Target, a Roadblock/LAMTOR2 domain-containing protein from Oceanospirillaceae: MSDLLGSVDKEGLVLCSCVLKGKQVVTSSFGKKVRNHETIAKQTFSYIFLNVSKHKSKHNEAHLEIGDKRLSGFLLKADTVLVCLSDKETSVTQVRAHIKQIQSKVLQAEVERMLA

Starting binder, a 125-residue nanobody: QVQLVETGGGLVQAGGSLRLSCAASGRTSSIVLMAWFRQAPGTEREFVALIFDNGSAAYADSVKGRFVISRDNDKNMAYLQMNSLKSEDTAIYYCGARDEFGDDITIRLEELDYWGQGTQVTVSS

Computed backbone of the complex, before any changes:
């Protein structure tokens, strides 16, 4: 699990990350200093992507800015969201490109975890 | 098209409790998120707590374990129960609300769609 987030976390781009599955954090590199951001991301992106109501976003990507940070949520499949923490000044386009390059790797690692 | 009015502020001794209320009126059926922010003199507005219409809530680290946010969707109310108050909690408390996200891909928590005028909370030592 930590190996998965090691590919997502990238100095100067993604400070830390976590995976939401079924509204729960199943793996995380969020430390104590940013636990508040992890909780905000969990509630917000669960609501946006994992809610079965009409409030559910039409998009597979959303961002939440608070203070000097951005939380980016990427819907990998119906019940799974990858969350990234970045500085607000970090390029959303560069974060998106980074995640797209590893998206199949993230999904494959989750499948292998469930089968193991 | 939505008006928010905060009530329940006042003076309270450190260690005491206070309950803030935020009444929403107007076209409230599309409100999916209500939140509390606060601002002390000489500081930036600070996130306190948020709650979605399904009851999911999140808190700033500075108030976690002491404050509880809740909402009553039928009455279009949000509440902030503030316990174990500290002098650092002294601020003007603002209620904010946001409509359904629609096509928005980026949400800025400090820039909600509707804001109240605030209510003063003063915690004496």
């Amino acid at each position: 699990m930590s190996d998965l987030l090691g590919s997502v976390d990238k100095e100067g781009l993604v400070l830390c990350s976590c995976v939401l599955k079924g509204k729960q954090v199943v793996t995380s590199s969020f430390g104590k200093k940013v636990r508040n951001h992890e909780t905000i991301a969990k509630q917000t992106f669960s609501y946006i992507f994992l809610n079965v109501s009409k409030h559910k976003s039409k998009h597979n990507e959303a961002h939440l800015e608070i203070g000097d940070k951005r939380l980016s949520g990427f819907l990998l499949k119906a019940d799974t969201v990858l969350v990234c923490l970045s500085d607000k000044e970090t390029s959303v386009t560069q974060v998106r490109a980074h995640i797209k390059q590893i998206q199949s790797k993230v999904l494959q690692a989750e499948v292998e975890r469930m089968l193991a | 098209q939505v008006q928010l009015v905060e009530t329940g502020g006042g003076l309270v001794q450190a260690g005491g409790s206070l309950r803030l209320s935020c009444a929403a009126s107007g076209r409230t059926s599309s409100i999916v998120l209500m939140a509390w922010f606060r601002q002390a003199p000489g500081t930036e507005r600070e996130f306190v707590a948020l709650i979605f219409d399904n009851g999911s809530a999140a808190y700033a680290d500075s108030v976690k374990g002491r404050f509880v946010i809740s909402r009553d969707n039928d009455k279009n109310m949000a509440y902030l129960q503030m316990n174990s108050l500290k002098s650092e909690d002294t601020a003007i408390y603002y209620c904010g609300a946001r409509d359904e996200f629609g096509d928005d891909i980026t949400i800025r928590l400090e820039e909600l769609d509707y804001w109240g005028q605030g209510t003063q909370v003063t915690v004496s030592s």

Residues were numbered sequentially along each chain, without an antibody numbering scheme. The target site combined a helical face, running from Asn36 to Lys54, with a loop carrying His55 and His59 and a strand from Glu61 to Ile66. In the starting design, the binder's CDR1 and CDR2 gathered around target Tyr47, while CDR3 residues Ile105, Ile107 and Leu109 formed backbone hydrogen bonds with the strand. All structures and outcomes were computed, and none had experimental support. Each variant was compared with the incumbent, the best design up to that point.

The combination F52W, D53W and E110F was predicted to be severely damaging. Binder Phe52 had rested against target Thr44 and Tyr47, Asp53 had hydrogen-bonded to target Tyr47 and His55, and Glu110 to the target's Gly67 backbone. No reliable pose emerged, so crowding by the larger rings remained a conjecture.

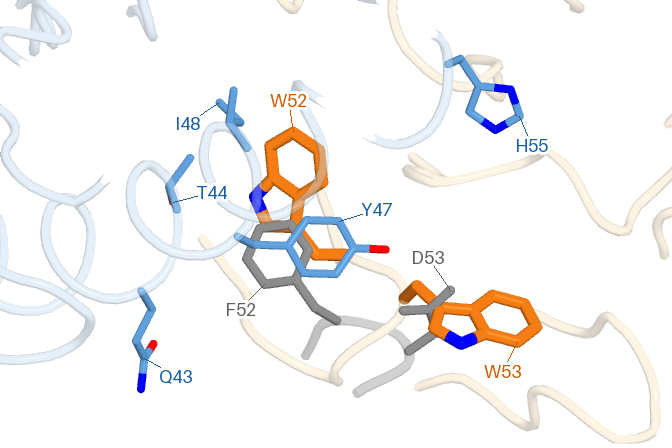
F52W and D53W near target Thr44, Tyr47 and His55, with old side chains in gray, new ones in orange and target residues in blue. Here and below, any dashes link polar atoms that lie close in one sampled model; the text goes by what most predictions agree on, which may be fewer bonds.

D53F, I105L and L109Y also gave a large predicted loss. The mutations removed the polar group at binder position 53 and reshaped two side chains lying along the target strand. The variant could not be placed with confidence, leaving the cause unresolved.

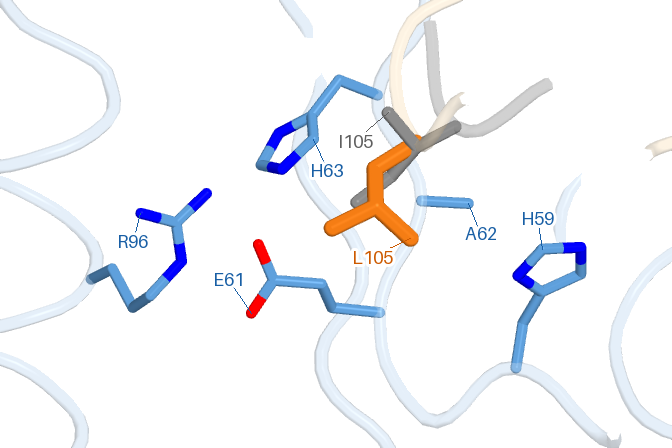
I105L beside target His59, Glu61 and His63.

V32W with A57H outperformed the starting design in silico and became the incumbent. Binder Val32 had touched target Tyr47 and His55, whereas Trp32 lay against Tyr47 and Asn51. Binder His57 only grazed target Gln43, losing the backbone hydrogen bond made by Ala57. Elsewhere, binder Phe52 and Ile107 reached target Ile48 and Gly102 gained a backbone hydrogen bond to target His55, although some other packing was lost. The broad indole plausibly covered the helix better, but its contribution was not isolated.

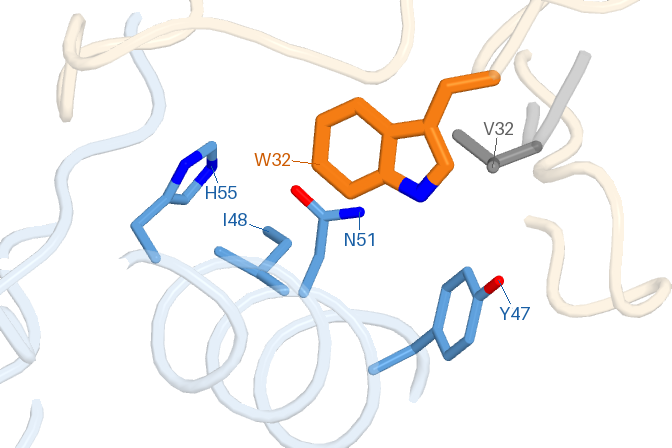
V32W among target Tyr47, Ile48, Asn51 and His55.

W32V and E110D together were predicted to be strongly deleterious. The restored valine scarcely reached target Tyr47 and missed Asn51. Binder Asp110 kept the hydrogen bond to target Gly67 but, being shorter than glutamate, apparently could not also lie against Ile66.

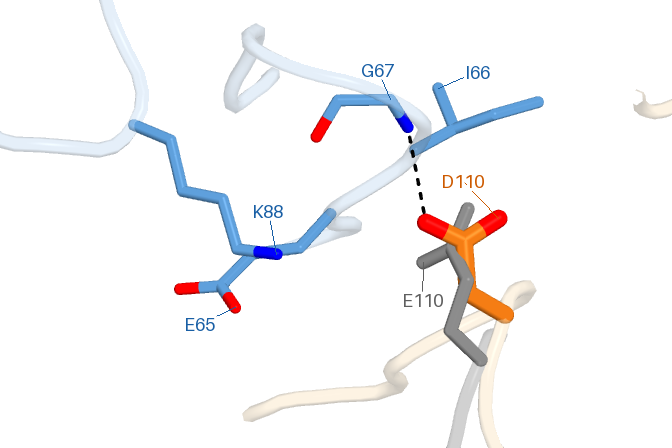
E110D near target Ile66, Gly67 and Lys88.

A large predicted loss followed H57A and E110R. The first mutation removed a side chain with little target contact, and the second reversed a charge near target Lys88. Repulsion was conceivable, but there was no dependable pose in which to examine it.

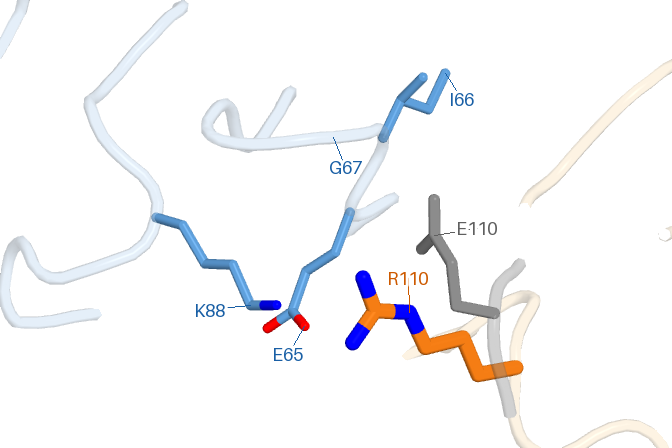
E110R near target Glu65, Gly67 and Lys88.

D53W, I107W and L109F were predicted to be very harmful. Binder Trp53 made no stable contact where aspartate had bonded to target Tyr47, and Trp107 lost isoleucine's contact with target Ile48. Phe109 kept its predecessor's contacts and the strand hydrogen bonds survived, suggesting that backbone pairing alone was insufficient.

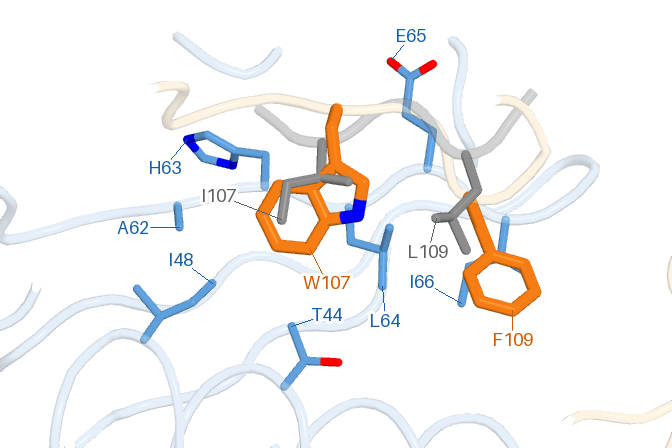
I107W and L109F with target Ile48, Leu64 and Ile66.

The variant carrying Y59S and E110Y underperformed by a wide margin in silico. Binder Ser59 lost the backbone hydrogen bond to target Asn36, although binder Asp61 formed new ones there. Tyr110 lay against target Ile66 and Gly67 without glutamate's hydrogen bond, which added packing may not have replaced.

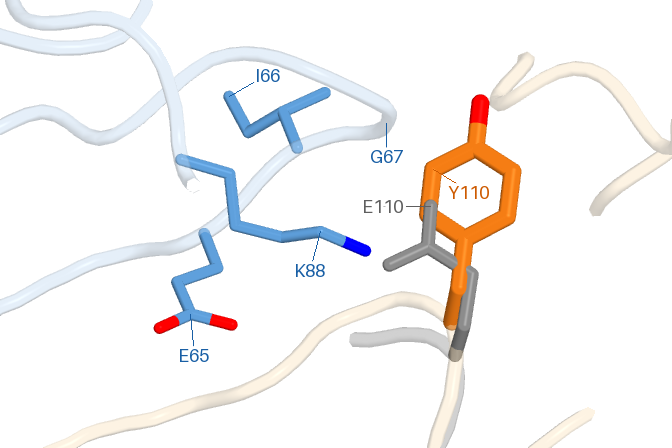
E110Y beside target Ile66 and Gly67.

W32M with I105K was predicted to be harmful. Binder Met32 retained target Tyr47 but not Asn51, and the bond from binder Gly102 to target His55 disappeared. Lys105 kept its backbone pairing but gave up isoleucine's packing against target His59, Glu61 and His63, and it formed no salt bridge with Glu61.

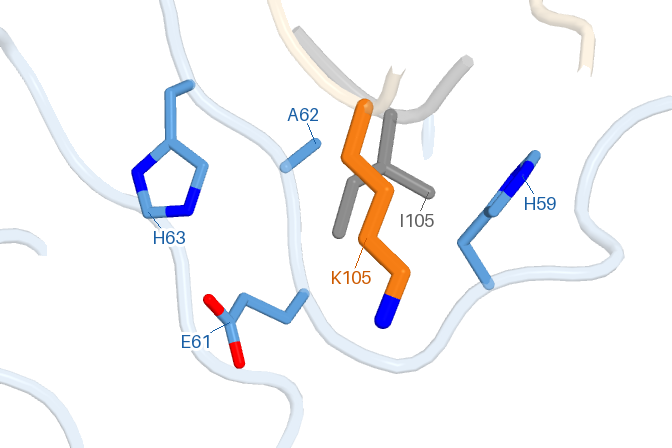
I105K near target His59, Glu61 and His63.

N54R, A58K and Y59W produced a large predicted loss. Binder Arg54 still touched target Tyr47, and Lys58 extended alanine's contact with target Ile40 to Thr39 and Asn36, hydrogen-bonding to the latter. However, Trp59 lost its backbone bond to Asn36, the pose shifted, and contacts with target Ile48, Asn51 and His55 were lost. Gains at the edge may have come at the expense of the center.

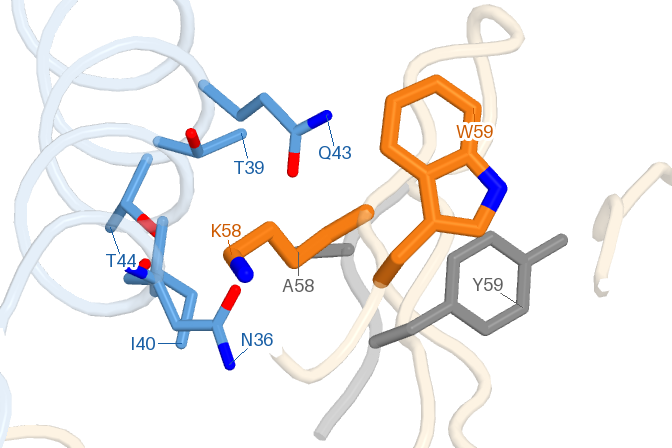
A58K and Y59W near target Asn36, Thr39 and Ile40.

D53L and E110L were predicted to be highly damaging. Leucine side chains cannot hydrogen-bond, and the bonds to target Tyr47 and Gly67 both vanished, with little packing in return. The pose moved, and binder Trp32 lost target Asn51.

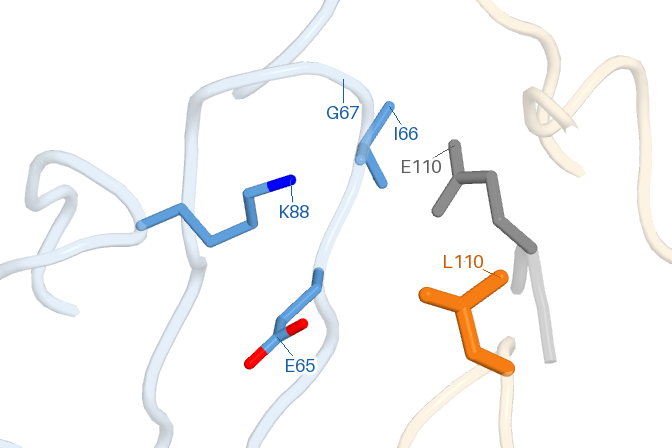
E110L near target Ile66 and Gly67.

D53A, Y59F and L109Y underperformed heavily in silico. They removed polar groups at binder positions 53 and 59 and replaced the leucine that had rested on target Leu64 and Ile66. No trustworthy pose was obtained to distinguish these effects.

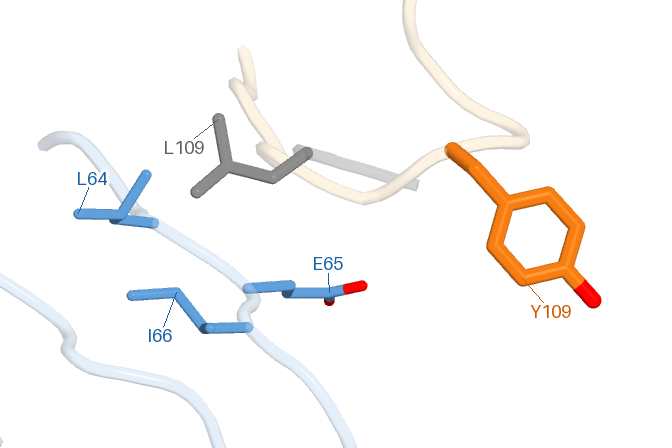
L109Y, laid onto the incumbent's pose, with target Leu64, Glu65 and Ile66.

D53F, N54W and I107M were likewise predicted to be severely deleterious. Aromatic rings replaced small polar residues beside target Tyr47, and flexible methionine replaced the isoleucine touching target Ile48 and Leu64. The placement was too uncertain to supply an explanation.

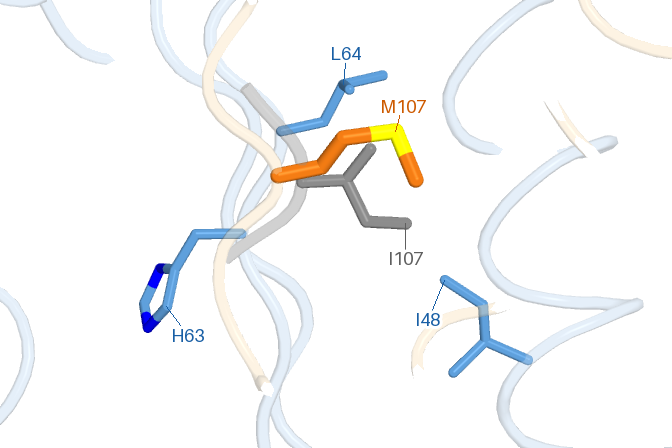
I107M near target Ile48, His63 and Leu64.

Y59R, G102L and E110D gave a predicted loss. Binder Arg59 and Leu102 lacked their predecessors' backbone hydrogen bonds to target Asn36 and His55, respectively, although binder Glu100 now bonded to His55. Asp110 traded target Ile66 and Gly67 for a salt bridge with Lys88, which it had not made in the earlier E110D variant.

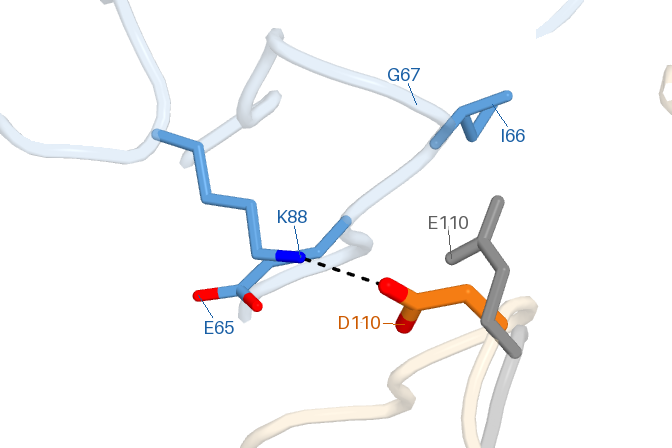
E110D with target Ile66, Gly67 and Lys88.

W32G with D103I was predicted to be very harmful. Glycine left binder position 32 without steady contact, and the bond from binder Gly102 to target His55 was lost, although binder Phe101 reached target Asn51. Position 103 was only marginally engaged before and after, so removal of the indole was the likelier cause.

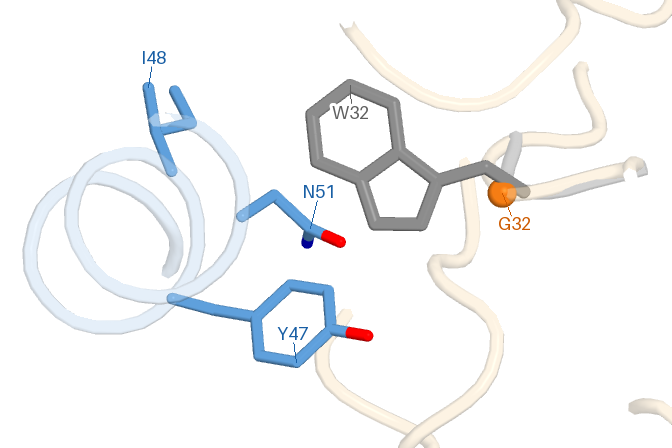
W32G near target Tyr47, Ile48 and Asn51.

S56F, D103S and L109I underperformed greatly in silico. Binder Phe56 turned glancing contacts into packing against target Lys23, Gln43, Ser46 and Tyr47, Ser103 remained peripheral, and Ile109 preserved leucine's contacts. Binder Asp53 even gained a salt bridge with target Lys54. Yet binder Trp32, Phe52 and Gly102 lost target Asn51, Ile48 and His55, respectively, which possibly outweighed the additions.

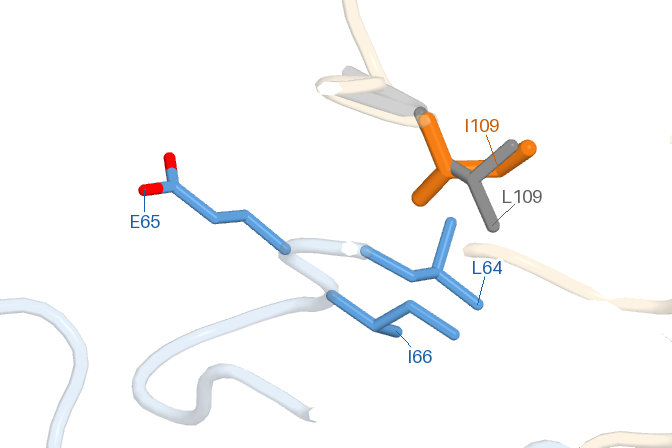
L109I against target Leu64, Glu65 and Ile66.

D53N, Y59V and F101L were predicted to be beneficial, and this variant replaced the incumbent. Binder Asn53 preserved aspartate's hydrogen bond and packing with target Tyr47 without the charge. Leu101 made a backbone hydrogen bond to target Asn51, where phenylalanine had only brushed His55, and binder Asp103 gained one to target His59. Val59 gave up the bond to target Asn36. The smaller residue at 101 may have let CDR3 settle closer, but no mutation was tested alone.

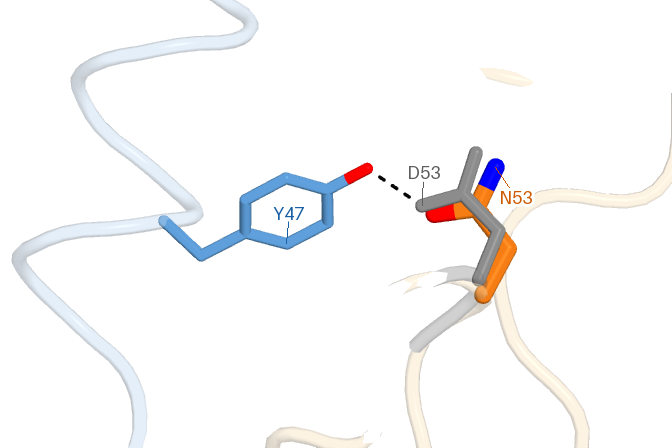
D53N beside target Tyr47.

This variant was the best overall, carrying V32W, D53N, A57H, Y59V and F101L. It had a confidently modelled interface and represented a large predicted gain over the start.

Final sequence: QVQLVETGGGLVQAGGSLRLSCAASGRTSSIWLMAWFRQAPGTEREFVALIFNNGSHAVADSVKGRFVISRDNDKNMAYLQMNSLKSEDTAIYYCGARDELGDDITIRLEELDYWGQGTQVTVSS

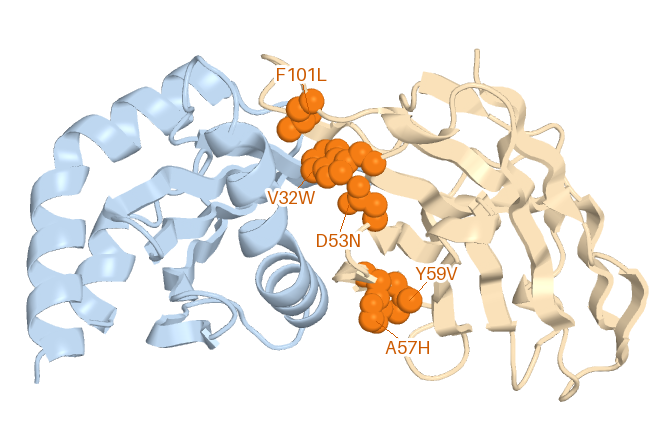
The final complex, with the target in pale blue, the binder in pale orange and side chains differing from the start as orange spheres.

Because mutations always came in groups, preferences at single positions remained inferences. On the target helix, the predictions favored tryptophan at binder position 32, spanning Tyr47 and Asn51, phenylalanine at 52 against Thr44, Tyr47 and Ile48, and a small hydrogen-bonding residue at 53. Binder residues 101 to 103 contributed backbone bonds to target Asn51, His55 and His59, with leucine at 101 and glycine at 102. Along the target strand, the favored design paired backbones through aliphatic Ile105, Ile107 and Leu109, while binder Arg108 formed a salt bridge with target Glu65 and Glu110 bonded to target Gly67. The predictions argued against shrinking position 32, making 53 hydrophobic, placing aromatics at 107 or 109, replacing Glu110, or adding peripheral contacts at the cost of those around target Ile48, Asn51 and His55.